A tryptophan on one of the target's helices lay at the heart of the binding site, with hydrophobic side chains beside it and polar and charged ones around the edge. The target was the calponin-homology domain of human spectrin beta chain, non-erythrocytic 2, and the binder was a helical miniprotein of 82 residues. All structures and outcomes described here were computed predictions, untested by experiment.

Target sequence: AVQKKTFTKWVNSHLARVTCRVGDLYSDLRDGRNLLRLLEVLSGEILPKPTKGRMRIHCLENVDKALQFLKEQKVHLENMGSHDIVDGNHRLTLGLVWTIILRFQ

Starting binder sequence: SESPIAQKISLVVGLADRAIDVLEDPSMASRQTRRDARRLLERLVRELKRDAGRASGAVRREIRRVVRAAERVIRRLAAADQ

This is the structural model for those sequences.
């Protein structure tokens, strides 16, 4: 509970700069679009455009774009894949956000 | 909208809570990730100590309480890295 609340606040403090907000960390990162926006804000880089659409394959593609960017930034992604984020896995979603905080805070 | 000090306190509390989970289950993070976590906590604690020097009364006391708790976690992370 503490980690979910804290990490959501941290994410939103950055997403505010692009007028975006995450309400539920575990569900609102599943489509990959908020992840891509967050990483653009944090890095100052232009990331691949999000794939449009709401199907599972579109979410997987967008999360994959985000995870590939993190690998290029030499962030070690422990025991997780795009499907874990798209499925809303609580533990692995928290772990992903934590790793992003460590790299960019 | 929270103040910058409140945001930093919230972040430190959450990161310390995460570090406790990692101390209890080391498979959650590599040695390098644990070092990165410790270094970030150390930096944020230094910033909070500066904030405490400029803060008044109740705000200063709360900052110091959070710093003491975070320092205990930092020491555990350092010990585990041995």
């Amino acid at each position: 509970a503490v980690q979910k609340k804290t990490f959501t606040k941290w994410v939103n403090s950055h997403l505010a700069r692009v007028t975006c907000r995450v309400g539920d960390l575990y569900s609102d990162l599943r489509d990959g679009r908020n992840l891509l926006r967050l990483l653009e804000v944090l890095s100052g880089e232009i990331l691949p455009k999000p794939t449009k659409g709401r199907m599972r394959i579109h979410c997987l593609e967008n999360v994959d774009k985000a995870l590939q960017f993190l690998k290029e930034q030499k962030v070690h992604l422990e025991n997780m894949g795009s499907h874990d984020i798209v499925d809303g896995n609580h533990r692995l979603t928290l772990g992903l956000v934590w790793t992003i905080i460590l790299r960019f805070q | 909208s929270e103040s910058p000090i409140a945001q930093k306190i919230s972040l430190v509390v959450g990161l310390a809570d995460r570090a406790i989970d990692v101390l209890e289950d080391p498979s959650m993070a590599s040695r390098q990730t644990r070092r990165d976590a410790r270094r970030l906590l150390e930096r944020l604690v230094r910033e909070l100590k500066r904030d405490a020097g400029r803060a008044s009364g109740a705000v200063r006391r709360e900052i110091r309480r959070v710093v003491r708790a975070a320092e205990r976690v930092i020491r555990r992370l350092a010990a585990a890295d041995q």

In the starting complex, binder residues Arg18, Val22, Ala29 and Thr33 gathered around that tryptophan, Trp98. From the binder's first helix, Leu11 and Leu15 covered a patch that included the target's Phe7, Trp10 and Ile101, while Asp17, Arg18 and Asp21 hydrogen-bonded to target Gln3. From the second helix, Ala37 and Leu40 rested against target Leu102. Each binder mutant was compared with the parent sequence, meaning the best design at that point.

The double mutant D21E, M28L ranked worse than the starting sequence. In the first helix, Glu21 kept the hydrogen bond that aspartate had made to target Gln3, and in the following loop Leu28, like methionine, only grazed the target. Binder Leu40 gained contact with target Ile101, but hydrogen bonds were lost from the binder's Ser10, Arg18 and Ser30 to the target's Thr6, Gln3 and Glu78, respectively. These conservative mutations may have shifted how the binder sat, and neither was kept.

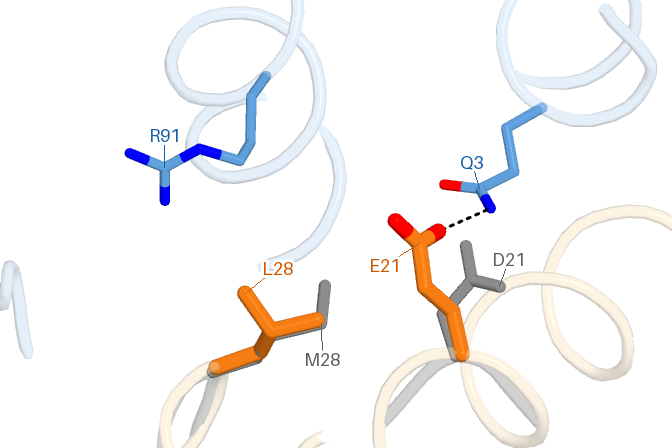
M28L and D21E are shown with target Gln3 and Arg91, with old side chains in gray, new ones in orange and target residues in blue. In every panel, a dashed line is a polar contact in that particular model; some don't hold up in repeat predictions, and the text doesn't count them.

S10D, in the first helix, was predicted to bind better. Serine had formed a backbone hydrogen bond with target Thr6; aspartate preserved it and added a salt bridge to target Lys9, which had already paired with binder Glu2 in the starting complex. A carboxylate beside that positive charge was a plausible source of the gain, and this mutant became the parent sequence.

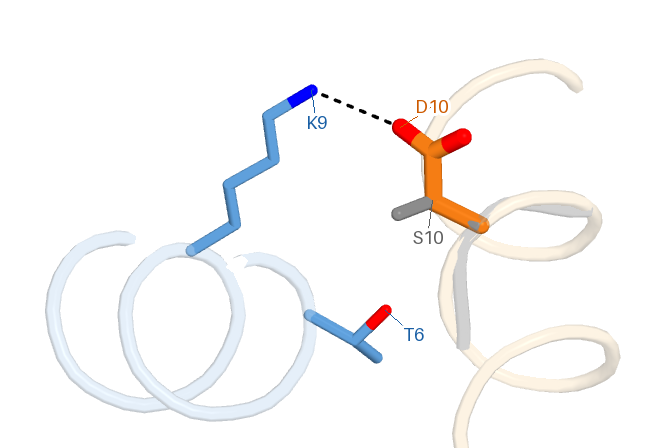
S10D is shown beside target Thr6 and Lys9.

Introducing D17S with E62R gave a mutant that ranked better. Ser17 retained aspartate's hydrogen bond and packing with target Gln3 but no longer leaned on target Val2. Position 62, in the third helix, had no lasting contact with the target in either form. Elsewhere, binder Met28 settled against target Arg91, and binder Arg18 lost its hydrogen bond to Gln3. A small neutral group may have suited position 17, or the more positive net charge may have helped, but the effects could not be separated. Both mutations were carried forward.

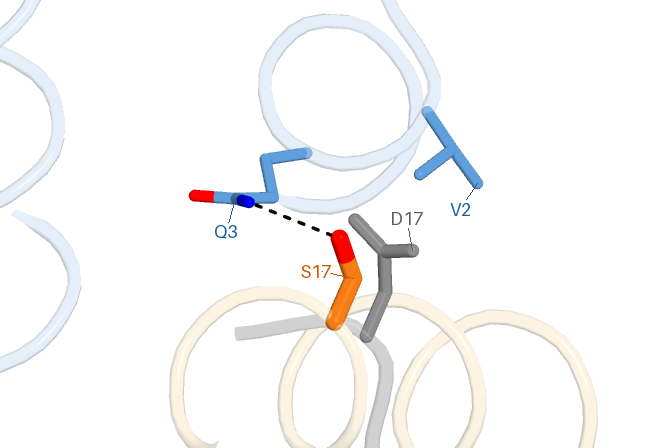
D17S is shown with target Val2 and Gln3.

The pair S27Y and R43Y was predicted to bind worse and was dropped. In the loop, Tyr27 maintained serine's backbone hydrogen bond with target Asn79. In the second helix, Arg43 had donated a hydrogen bond to the backbone of target Gln105, whereas the stiffer tyrosine found no stable partner. Binder Met28 also came away from target Arg91. The missing arginine bond was a likely cost.

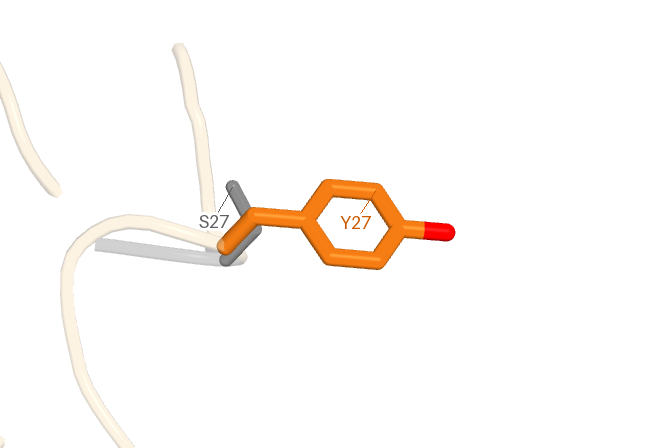
S27Y is shown in the binder's loop, with no target residue near enough to be drawn.

L40Q, in the second helix, ranked worse than the parent sequence. Leucine had fitted against the target's Ile101, Leu102 and Gln105. Glutamine hydrogen-bonded to the backbone of Leu102 and Gln105 but packed only against Leu102. Binder Thr33 also lost its hydrogen bond to target Glu78, although the first helix gained contacts. The new polar bonds apparently did not repay the lost hydrophobic packing and the cost of stripping water from an amide, and Leu40 stayed.

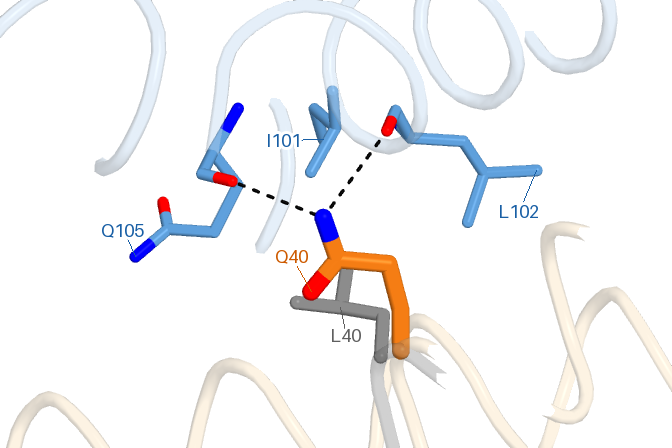
L40Q is shown against target Ile101, Leu102 and Gln105.

With L11F and T33H together, the ranking was essentially unchanged. Phe11 kept leucine's contacts with the target's Trp10, Ile101 and Gln105 and extended to Thr6. His33 remained on Trp98 and exchanged threonine's hydrogen bond to target Glu78 for one to the backbone of target His76, also lying against His76, Thr99 and Leu102. Losses elsewhere, including the contact between binder Ala37 and target Leu102, may have offset the wider reach of the rings. Neither mutation was adopted.

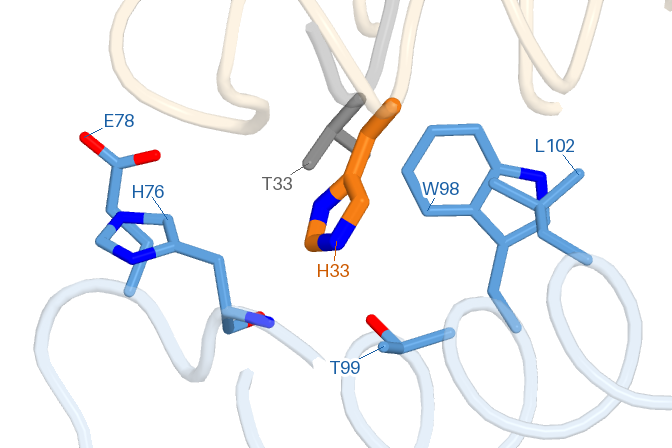
T33H is shown among target His76, Glu78, Trp98, Thr99 and Leu102.

S27Y alone ranked about level with the parent sequence and was not retained. This time tyrosine merely brushed target Asn79, without serine's backbone hydrogen bond, and binder Met28 again left target Arg91. Since these losses carried no evident penalty, the earlier decline with S27Y and R43Y more probably arose from replacing Arg43.

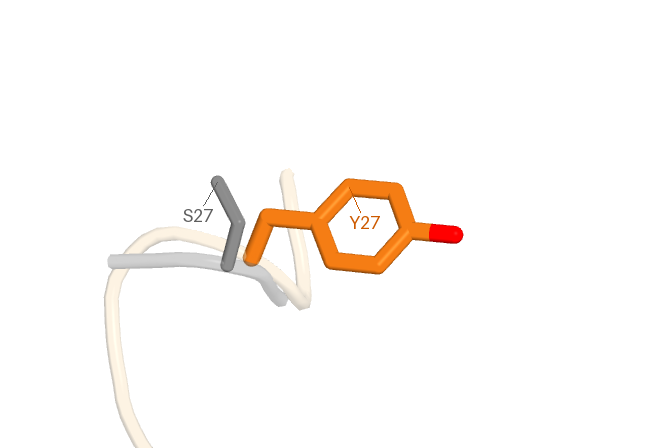
S27Y is shown on its own, with no target residue within drawing distance.

The mutant carrying D10N and M28Y was predicted to bind about as well as the parent sequence, which remained in place. Neutral Asn10 gave up both the salt bridge to target Lys9 and the backbone hydrogen bond with target Thr6, while Tyr28 lay against target Arg91 as methionine had. Either the salt bridge mattered little in this background or the tyrosine made up for it.

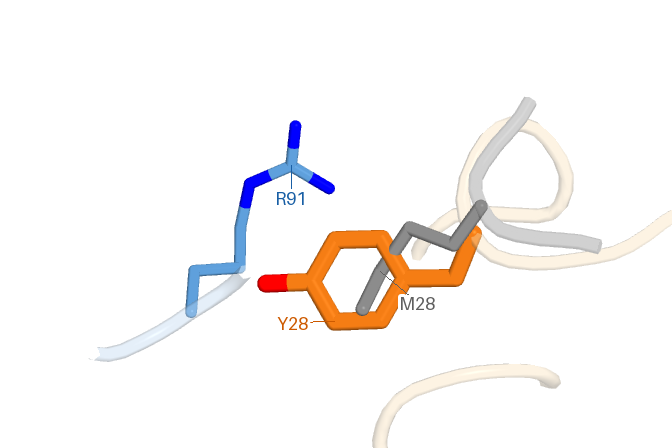
M28Y is shown next to target Arg91.

V13Y and D21Y, both in the first helix, made no appreciable difference to the ranking. Tyr13, like valine, stayed at the fringe of target Val2, and Tyr21 lacked aspartate's hydrogen bond to target Gln3. Among other rearrangements, Gln3 lost its bond to binder Ser17 and regained one to binder Arg18, suggesting that its amide could change partners at little cost. Neither tyrosine was carried forward.

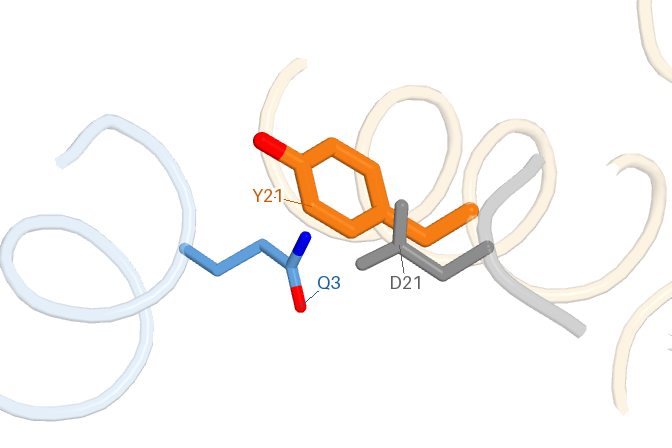
D21Y is shown with target Gln3.

R18Y combined with A29G also ranked about the same. Arg18 had stretched across the target's Gln3, Leu94 and Trp98 and hydrogen-bonded to the backbone of Arg91. Tyrosine lost that bond but kept the packing and spread onto target Phe7 and Gly95. In the loop, glycine removed alanine's contact with Trp98, and nearby binder Thr33 lost its hydrogen bond to target Glu78. Gains and losses may have cancelled, and the parent sequence was kept.

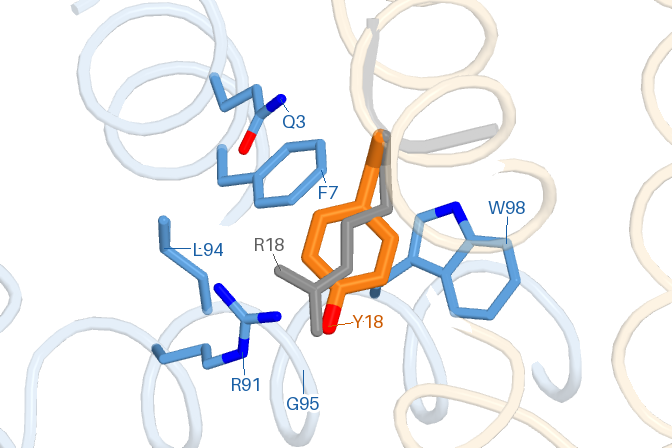
R18Y is shown among target Gln3, Phe7, Arg91, Leu94, Gly95 and Trp98.

G14W, in the first helix, ranked far worse and was discarded. Glycine had made only glancing contact with the target's Gln3, Thr6 and Phe7. With tryptophan there, no reliable bound arrangement emerged, so no new contacts could be assigned. The likeliest explanation was steric: having no side chain, glycine let the helix approach the target closely, leaving no room for an indole ring.

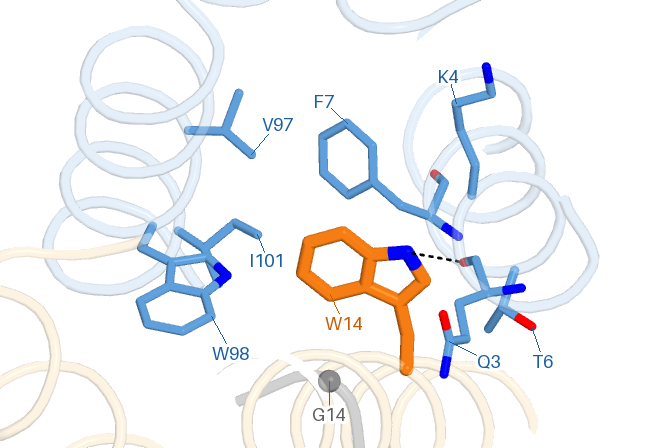
G14W is shown with target Gln3, Lys4, Thr6, Phe7, Val97, Trp98 and Ile101.

The reversion D10S, together with R18H, was predicted to bind better. Ser10 gave up the salt bridge to target Lys9 but bonded to target Thr6 through its hydroxyl, in addition to the backbone hydrogen bond. His18 preserved arginine's packing against the target's Gln3, Leu94 and Trp98, and hydrogen-bonded to Gln3 in place of the Arg91 backbone. Binder Leu15 gained a backbone hydrogen bond with Trp98, while binder Ala29 left Trp98 and Ser30 lost its bonds to target Glu78. A compact ring able both to pack and to hydrogen-bond may have suited this boundary between polar and hydrophobic surface. Both mutations entered the parent sequence.

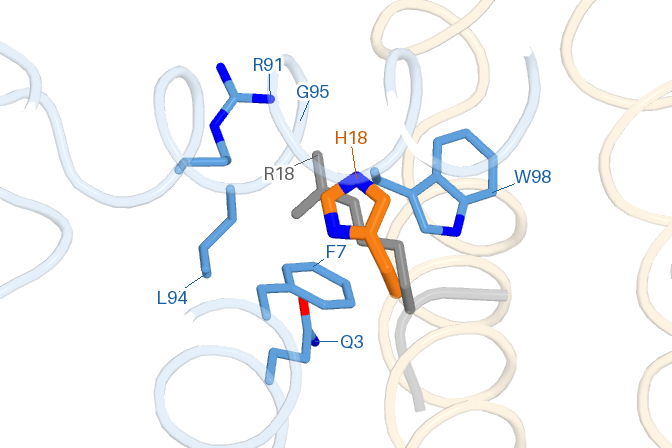
R18H is shown among target Gln3, Phe7, Arg91, Leu94, Gly95 and Trp98.

S17T with M28W ranked on a par with the new parent sequence. Threonine, with its extra methyl group, reached target Val2 but lacked serine's hydrogen bond to target Gln3, and Trp28 took over methionine's place against target Arg91. Binder Ala29 returned to Trp98, whereas the bond from His18 to Gln3 and a salt bridge from binder Asp25 to Arg91 disappeared. These and other exchanges appeared to balance, and neither mutation was kept.

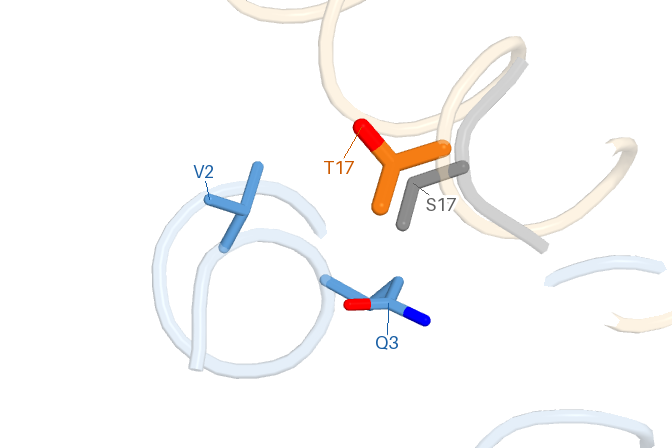
S17T is shown with target Val2 and Gln3.

Predicted binding was little changed by S10T and D36A. Thr10 rested against target Thr6 without serine's hydrogen bonds. In the second helix, Ala36 made a nonpolar contact with target Leu102, which aspartate had scarcely reached. Binder Ser30 recovered its bonds to target Glu78 and binder Gln32 bonded to the backbone of target Lys74, while Ser17 lost its bond to Gln3. The parent sequence stood.

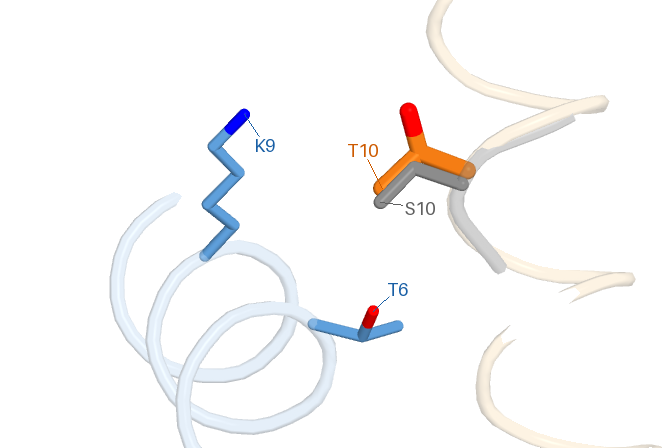
S10T is shown beside target Thr6 and Lys9.

S10D, now in the presence of Ser17, His18 and Arg62, ranked about the same and was not adopted. Aspartate kept the backbone hydrogen bond with target Thr6 and traded the hydroxyl's bond for the salt bridge to target Lys9. In the starting complex serine had lacked that hydroxyl bond, which may explain why the same mutation had helped there. The tie also pointed to R18H as the main source of the gain when it was paired with D10S.

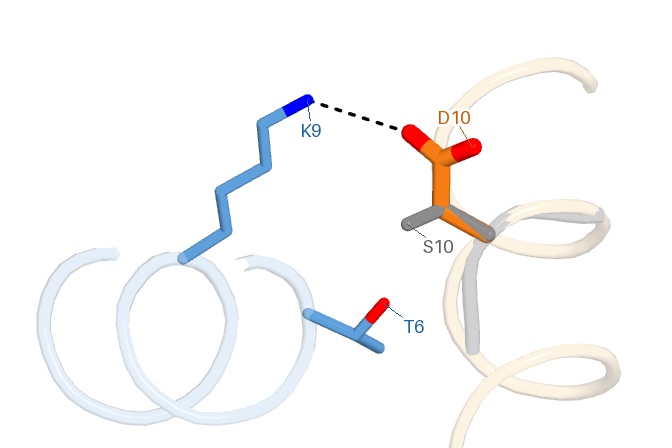
S10D is shown with target Thr6 and Lys9.

The best design overall was the one produced by D10S and R18H, which differed from the start by D17S, R18H and E62R. It ranked far better than the starting sequence, and its interface was predicted with confidence.

Final binder sequence: SESPIAQKISLVVGLASHAIDVLEDPSMASRQTRRDARRLLERLVRELKRDAGRASGAVRRRIRRVVRAAERVIRRLAAADQ

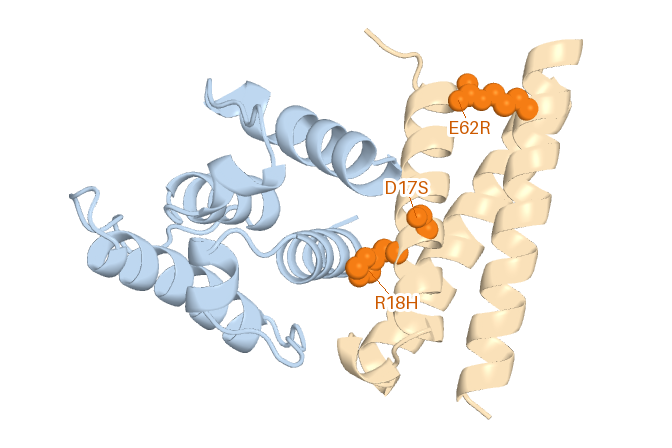
The whole final complex is shown with the target in pale blue, the binder in pale orange and the side chains that differ from the start as orange spheres.

The predictions favored a binder that covered the target's hydrophobic surface with largely nonpolar side chains: Leu11 and Leu15 against Ile101, Val22, Thr33 and Ala37 around Trp98, and Leu40 across Ile101 and Leu102. Of these binder positions, 15, 22 and 37 were never varied, so their roles rested on modelled contacts alone. The favored design also had glycine at position 14, histidine at 18 between the target's Gln3 and Trp98, short hydrogen-bonding side chains at 17 and 21 facing Gln3, and arginine at 43 reaching the target backbone, although the benefit of Ser17 was never separated from that of Arg62. Serine and aspartate served about equally at position 10 in the final background, and aromatic residues at binder positions 11, 13, 27 and 28 brought no net gain in the mutants tried. The predictions argued against polar glutamine at 40, the combination of D21E and M28L, probably tyrosine at 43 and, above all, the bulk of tryptophan at 14.